# Designing a nanobody against FlgN

Target, the flagellar protein FlgN from Aminobacterium: MLPDNLESRLVELLSSEISLYRQLEEYVDEELDCVQKGDMAKLLEILQQKQGVISKQQLLQEKWEQVALGLGVTEGREGPVFWSAVEHHMESQGFLSLSHLIVQIRELVTSVLAKEEHVQALLEEHISELRKEMGRLNKGKAAFHGYMKSGGAL

Starting nanobody, numbered sequentially along the chain: EVQLVESGGGLVQPGGSLRLSCAASGFTFSYSFMSWVRQAPGKGLEWVSYINPLGDSTNYADSVKGRFTISRDNSKNTLYLQMNSLRAEDTASYYCAREYGLFGEIDVWGQGTLVTVSS

All structures and binding effects described here are computed, and none has been measured.

1. What does F33L/L102F do to the starting nanobody, our first template? Binder F33 in CDR1 rests against target S99, I102, V103 and R106. Binder L102 in CDR3 contacts target L14, W83, I102 and I105, and its backbone hydrogen-bonds to R106.

Prediction: Affinity drops sharply, and the template stays. No reliable binding pose emerges. Shrinking one hydrophobic side chain while enlarging another may spoil the fit, but their effects cannot be separated.

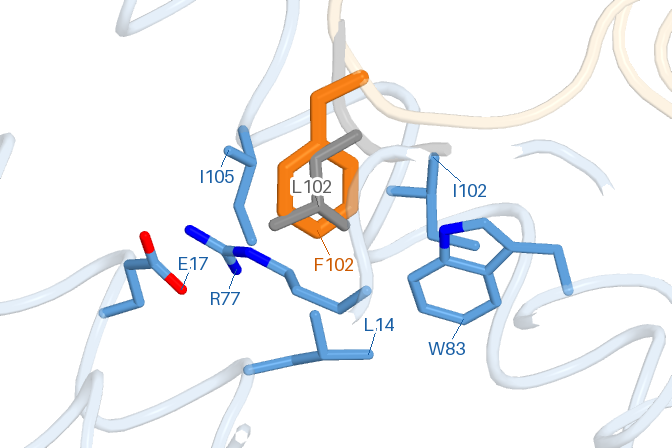
L102F beside target L14, W83, I102 and I105, with the old side chain gray, the new one orange and target residues blue. The close-ups each come from a single predicted structure, whose polar contacts are dashed; only those that persist from model to model count as bonds in the text.

2. How does L54G fare? This CDR2 leucine only grazes target L96 and H100.

Prediction: The replacement is expected to enhance affinity, and the variant becomes the template. Glycine barely reaches L96, but other binder residues gain contacts: N52 hydrogen-bonds to target S99, D56 packs against H100, and Y31 hydrogen-bonds to the M90 backbone. Removing a little-used side chain probably lets the loop settle against the target helix.

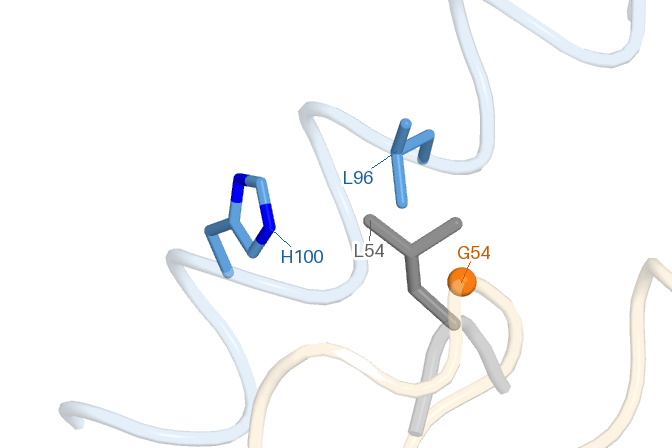
L54G near target L96 and H100.

3. What follows from F33Y/G54L? Binder F33 covers target S99, I102, V103 and R106, while G54 lies just within reach of L96.

Prediction: A large loss, with no dependable pose, leaves the template in place. Leucine at 54 allowed a pose in the starting design, so suspicion falls on the added hydroxyl at 33, which may crowd a largely nonpolar contact. This variant does not isolate it, however.

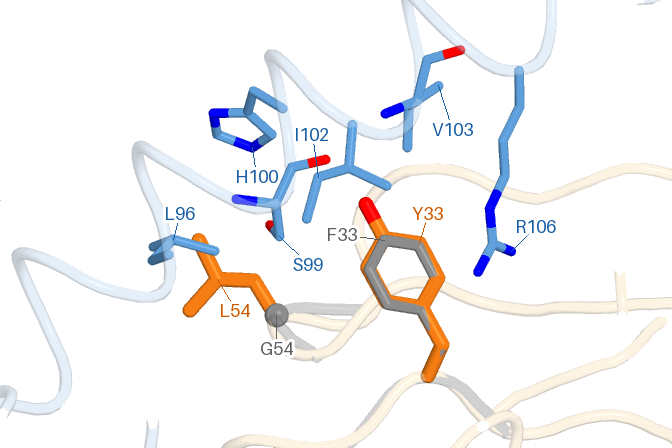
F33Y/G54L overlaid on the template's pose, near target L96, S99, I102, V103 and R106.

4. Does S57A matter? The CDR2 serine sits against target V103.

Prediction: Affinity is essentially unchanged, and the template keeps serine. Alanine makes the same contact with V103, suggesting that a small side chain suffices and the hydroxyl adds little.

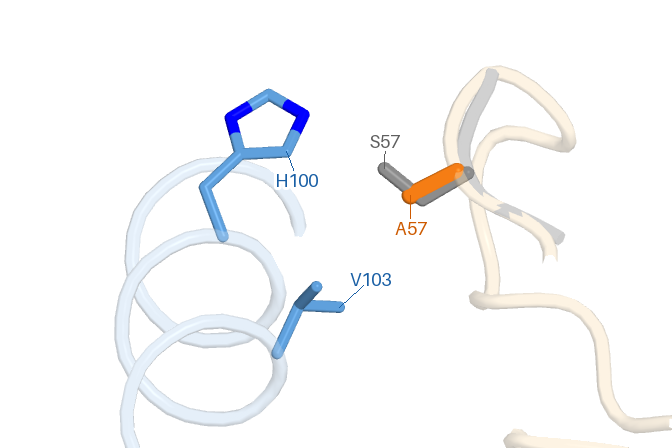
S57A near target H100 and V103.

5. What about F33L alone? The binder's ring spans target S99, I102, V103 and R106.

Prediction: Affinity decreases, so F33 stays. Leucine only brushes target I102 and V103. Binder Y50 and N59 gain hydrogen bonds to target E107, but the S57 contact with V103 disappears, as do the bonds from Y31 to M90 and G101 to R106. A broad, flat ring seems to seat the binder on this helix better than a branched side chain does.

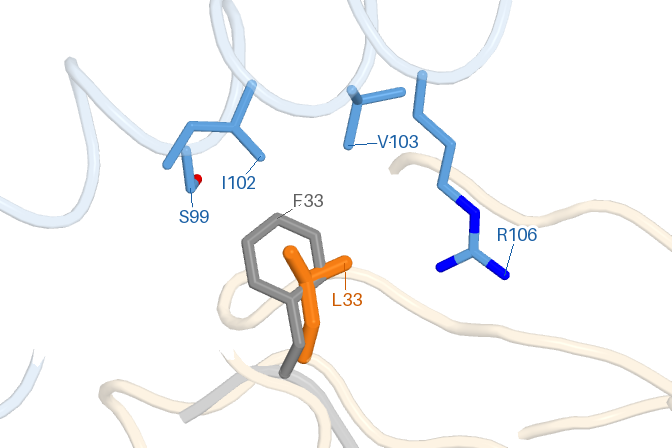
F33L facing target S99, I102, V103 and R106.

6. How does the binder respond to Y31D/Y100L? Its Y31 in CDR1 contacts target E87, S92 and F95 and hydrogen-bonds to the M90 and S92 backbones. Its Y100 in CDR3 lies on target G79, P80 and W83.

Prediction: The pair is expected to reduce affinity greatly and is dropped. The variant has no convincing pose. Aspartate may be repelled by target E87, and leucine may cover P80 and W83 poorly. Either or both could be responsible.

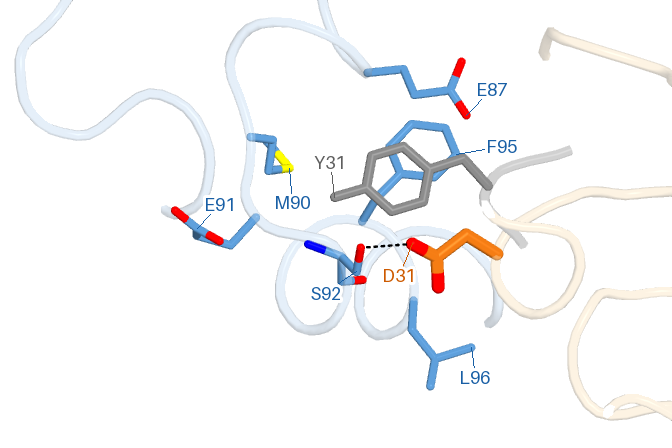
Y31D near target E87, M90, S92 and F95.

7. What is the effect of N52D/L102P? Binder N52 in CDR2 hydrogen-bonds to target S99. Binder L102 contacts target L14, W83, I102 and I105, with a backbone bond to R106.

Prediction: Affinity falls steeply, and neither replacement is kept. Aspartate loses the S99 bond and only skims V103, while proline gives up L14 and the R106 bond. Binder D56 also lets go of target H100, and Y31 loses its bond to M90. Damage across all three loops probably adds up, though each replacement's share is unknown.

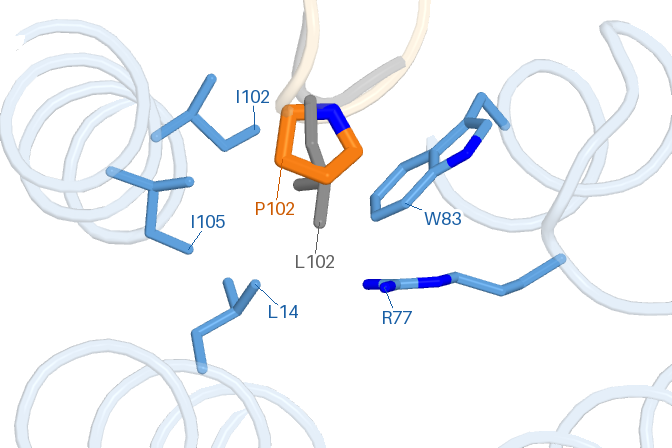
L102P among target L14, W83, I102 and I105.

8. Where does G54Y lead? The binder's glycine makes only glancing contact with target L96.

Prediction: To a large loss, so glycine remains. No trustworthy pose is found. Glycine, leucine and tyrosine fare progressively worse here, which suggests little room between CDR2 and the target helix.

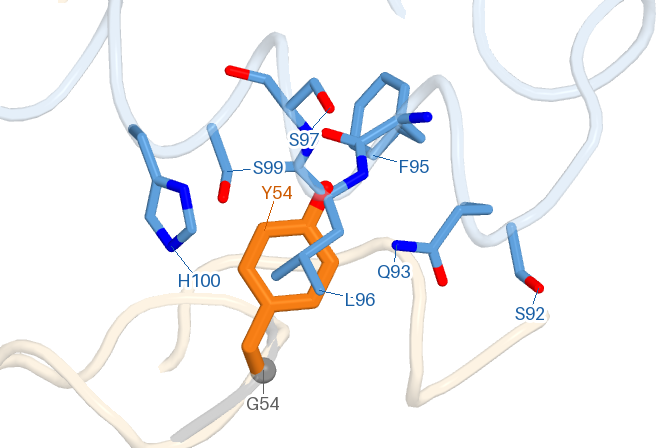
G54Y overlaid on the template's pose, near target L96, S99 and H100.

9. What happens with G101L? This CDR3 glycine hydrogen-bonds to target R106 through its backbone.

Prediction: The replacement should reduce affinity and is not carried forward. Leucine keeps that bond and touches target E78, and binder L102 picks up R77. However, L102 loses target L14 and I105, and binder Y100 loses W83. The new side chain appears to shift the loop, trading hydrophobic packing for contacts with charged residues.

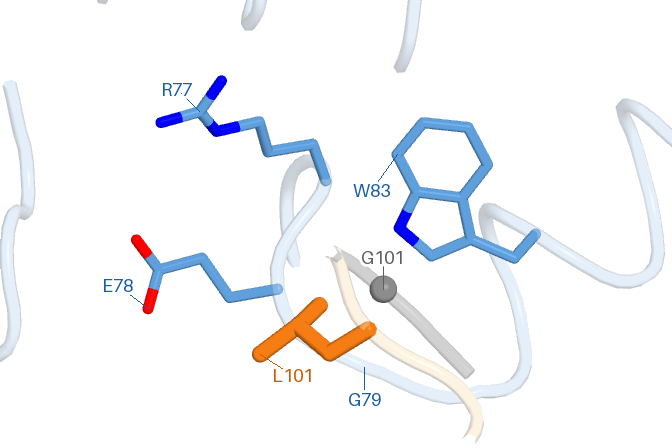
G101L near target R77, E78, G79 and W83.

10. How does S32Y/L102I compare with the template? Binder S32 in CDR1 scarcely meets target E87. Binder L102 sits among target L14, W83, I102 and I105, with its backbone bonded to R106.

Prediction: Affinity increases, making this the new template. Y32 packs against and hydrogen-bonds to target E87. Isoleucine keeps leucine's contacts and adds W64 and R77, and binder F103 reaches target I105. Binder Y31 and G101 lose their hydrogen bonds. Tyrosine's reach and isoleucine's fuller packing plausibly outweigh those losses, but neither can be credited alone.

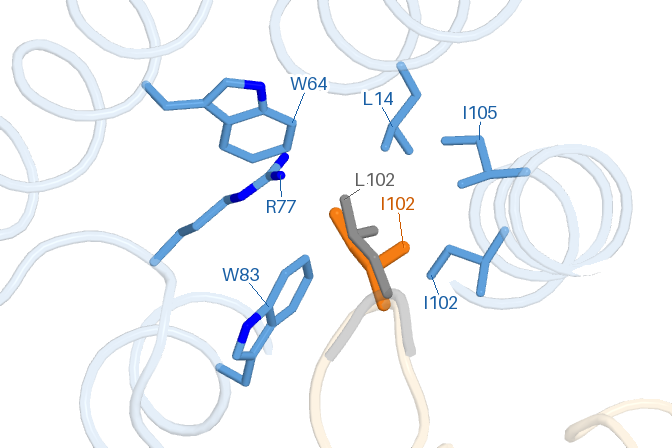
L102I among target L14, W64, R77, W83, I102 and I105.

11. What does S57G/Y100R bring? Binder S57 touches target V103, and Y100 rests on G79, P80 and W83.

Prediction: A large loss, and the template is retained. Glycine holds no lasting contact. Arginine packs against target P80 and S84 and hydrogen-bonds to S84 and the P80 backbone, but leaves G79 and W83. Binder G101 regains its R106 bond, and F103 meets E78. These mostly polar additions apparently cannot make up for the packing lost at the two positions.

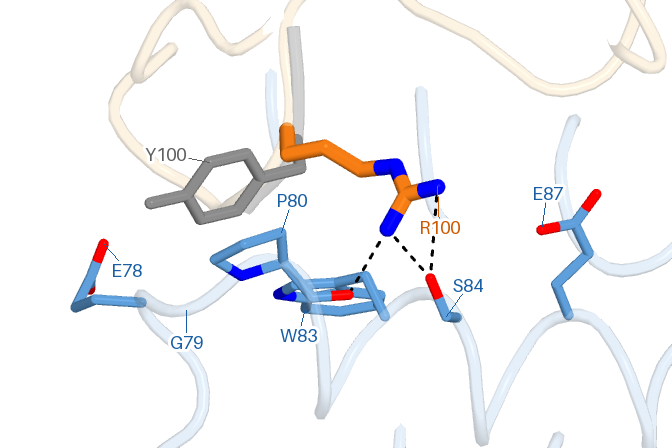
Y100R near target G79, P80, W83 and S84.

12. How does Y31R/I102P fare? Binder Y31 contacts target E87, S92 and F95. Binder I102 contacts target L14, W64, R77, W83, I102 and I105, plus R106 through a backbone bond.

Prediction: Affinity decreases, and both replacements are set aside. Arginine forms a salt bridge with target E87 and hydrogen-bonds to S92 and the E87 and M90 backbones, while binder Y32 loses its E87 bond. Proline keeps the R106 bond but packs against only target W83 and I102. Underfilling this hydrophobic pocket is a likely cost, although the pairing leaves that uncertain.

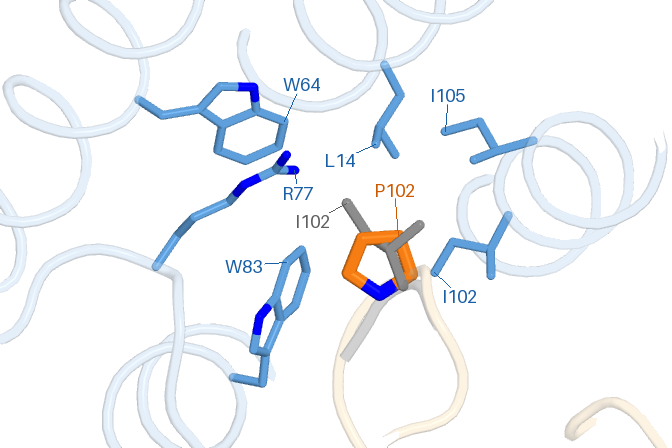
I102P among target L14, W64, R77, W83, I102 and I105.

13. What does S57A do in the current template? The binder's serine still leans on target V103.

Prediction: Affinity holds about level, and serine is retained. Alanine again preserves the V103 contact, supporting the idea that the hydroxyl is dispensable.

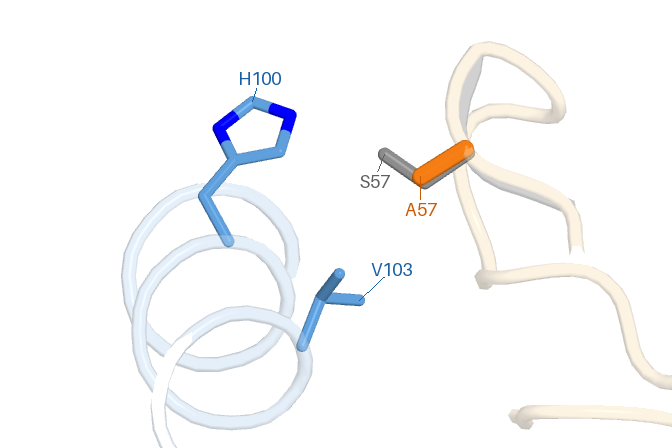
S57A beside target H100 and V103.

14. What comes of F33M/P53D? Binder F33 lies across target S99, I102, V103 and R106, and P53 in CDR2 presses against S99.

Prediction: Affinity is greatly reduced, with no credible pose, so the template stands. Methionine lacks the flat ring, while aspartate removes proline's rigidity and puts a charge against the helix. Both are plausible causes, and this variant cannot distinguish them.

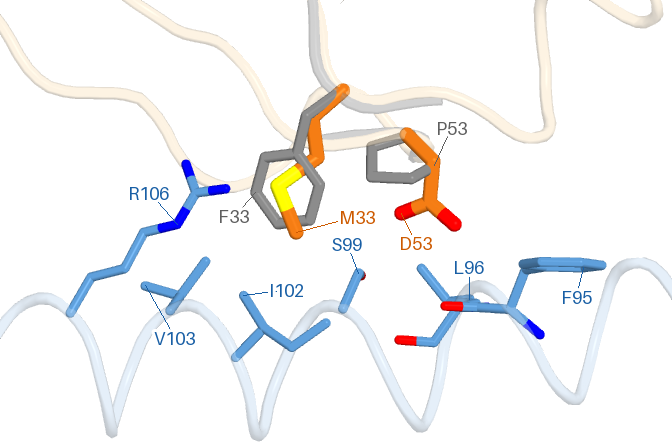
F33M/P53D overlaid on the template's pose, near target S99, I102, V103 and R106.

15. What is the result of Y31S? The binder's tyrosine lies against target E87, S92 and F95.

Prediction: There is no appreciable change in affinity, and the template keeps tyrosine. Serine retains only the F95 contact. Binder Y32 loses its hydrogen bond to target E87, but binder T28 forms one. CDR1 seems able to compensate, so a ring at 31 looks optional.

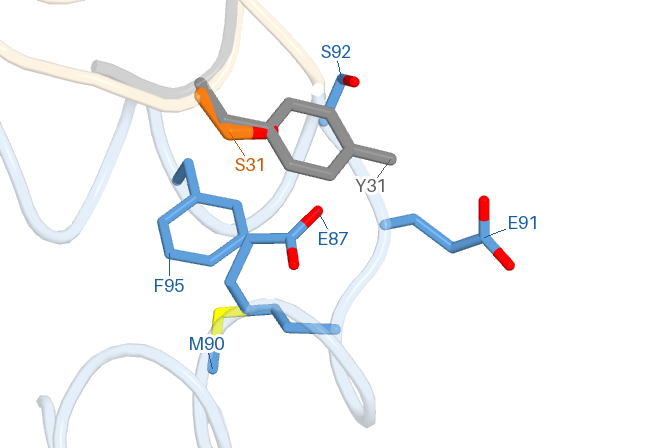
Y31S near target E87, S92 and F95.

16. What does G101R/F103L do? Binder G101 now only grazes target W83 and R106, while F103 in CDR3 covers I105 and V109.

Prediction: The pair is expected to reduce affinity severely and is discarded. Arginine's backbone bonds to target R106, but leucine contacts only V109. Binder Y100 loses target W83, and binder I102 loses L14 and W64. The resemblance to G101L suggests that bulk at 101 displaces the loop, though the smaller side chain at 103 may contribute.

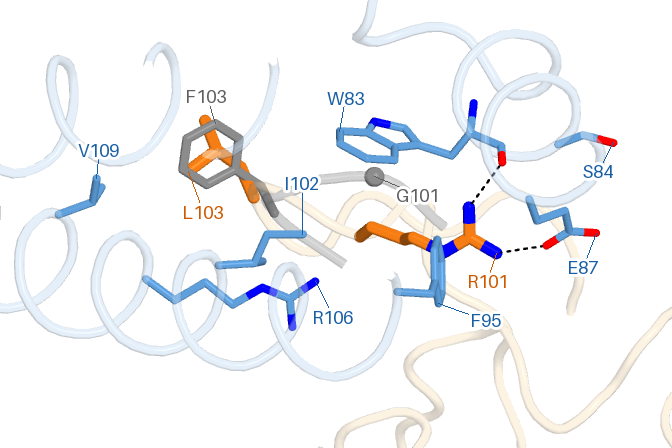
G101R/F103L near target W83, I102, R106 and V109.

17. How does Y31H/E105R compare? Binder Y31 contacts target E87, S92 and F95. Binder E105 in CDR3 sits close to target E78, another negative charge.

Prediction: A gain in affinity makes this variant the template. Histidine keeps all three contacts and adds hydrogen bonds to E87 and S92. Arginine removes the like-charge pairing and hydrogen-bonds to the E78 backbone. Both changes make chemical sense, but their contributions are not separated.

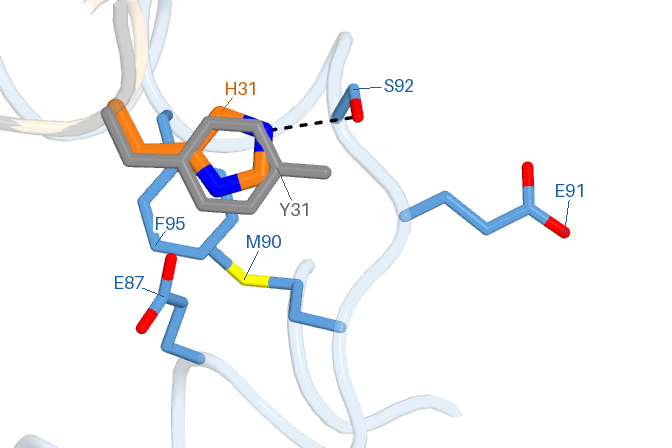
Y31H near target E87, S92 and F95.

The best design overall carries Y31H/S32Y/L54G/L102I/E105R. Its interface is modelled with confidence, and its predicted affinity is far above that of the starting nanobody.

Final sequence: EVQLVESGGGLVQPGGSLRLSCAASGFTFSHYFMSWVRQAPGKGLEWVSYINPGGDSTNYADSVKGRFTISRDNSKNTLYLQMNSLRAEDTASYYCAREYGIFGRIDVWGQGTLVTVSS

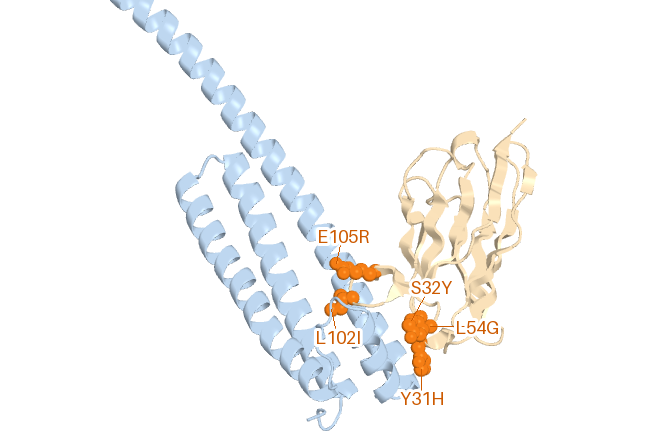
The final complex, with the target pale blue, the binder pale orange and side chains that differ from the start as orange spheres.

What does FlgN want from a binder? The predictions favor hydrophobic packing from CDR1 and CDR3. Binder position 33 prefers phenylalanine across target S99, I102, V103 and R106. At binder 102, a branched aliphatic residue such as isoleucine fills the pocket lined by target L14, W64, W83, I102 and I105. The favored designs flank it with aromatic rings, Y100 on target P80 and W83 and F103 on target I105 and V109, though neither was replaced alone.

Around this core, the predictions favor polar partners: binder H31 and Y32 for target E87, N52 for S99, D56 for H100, and R105 near E78. The salt bridge from binder E99 to target R106 is present in both the starting and final designs but was never tested. Binder 31 tolerates serine, and 57 accepts serine or alanine.

The clearest things to avoid are bulk at binder 54 and 101, where glycine is favored, and leucine at 33. Paired replacements also caution against other residues at 33, proline or phenylalanine at 102, and acidic side chains facing target E78 or E87. In these predictions, extra hydrogen bonds do not make up for lost hydrophobic packing.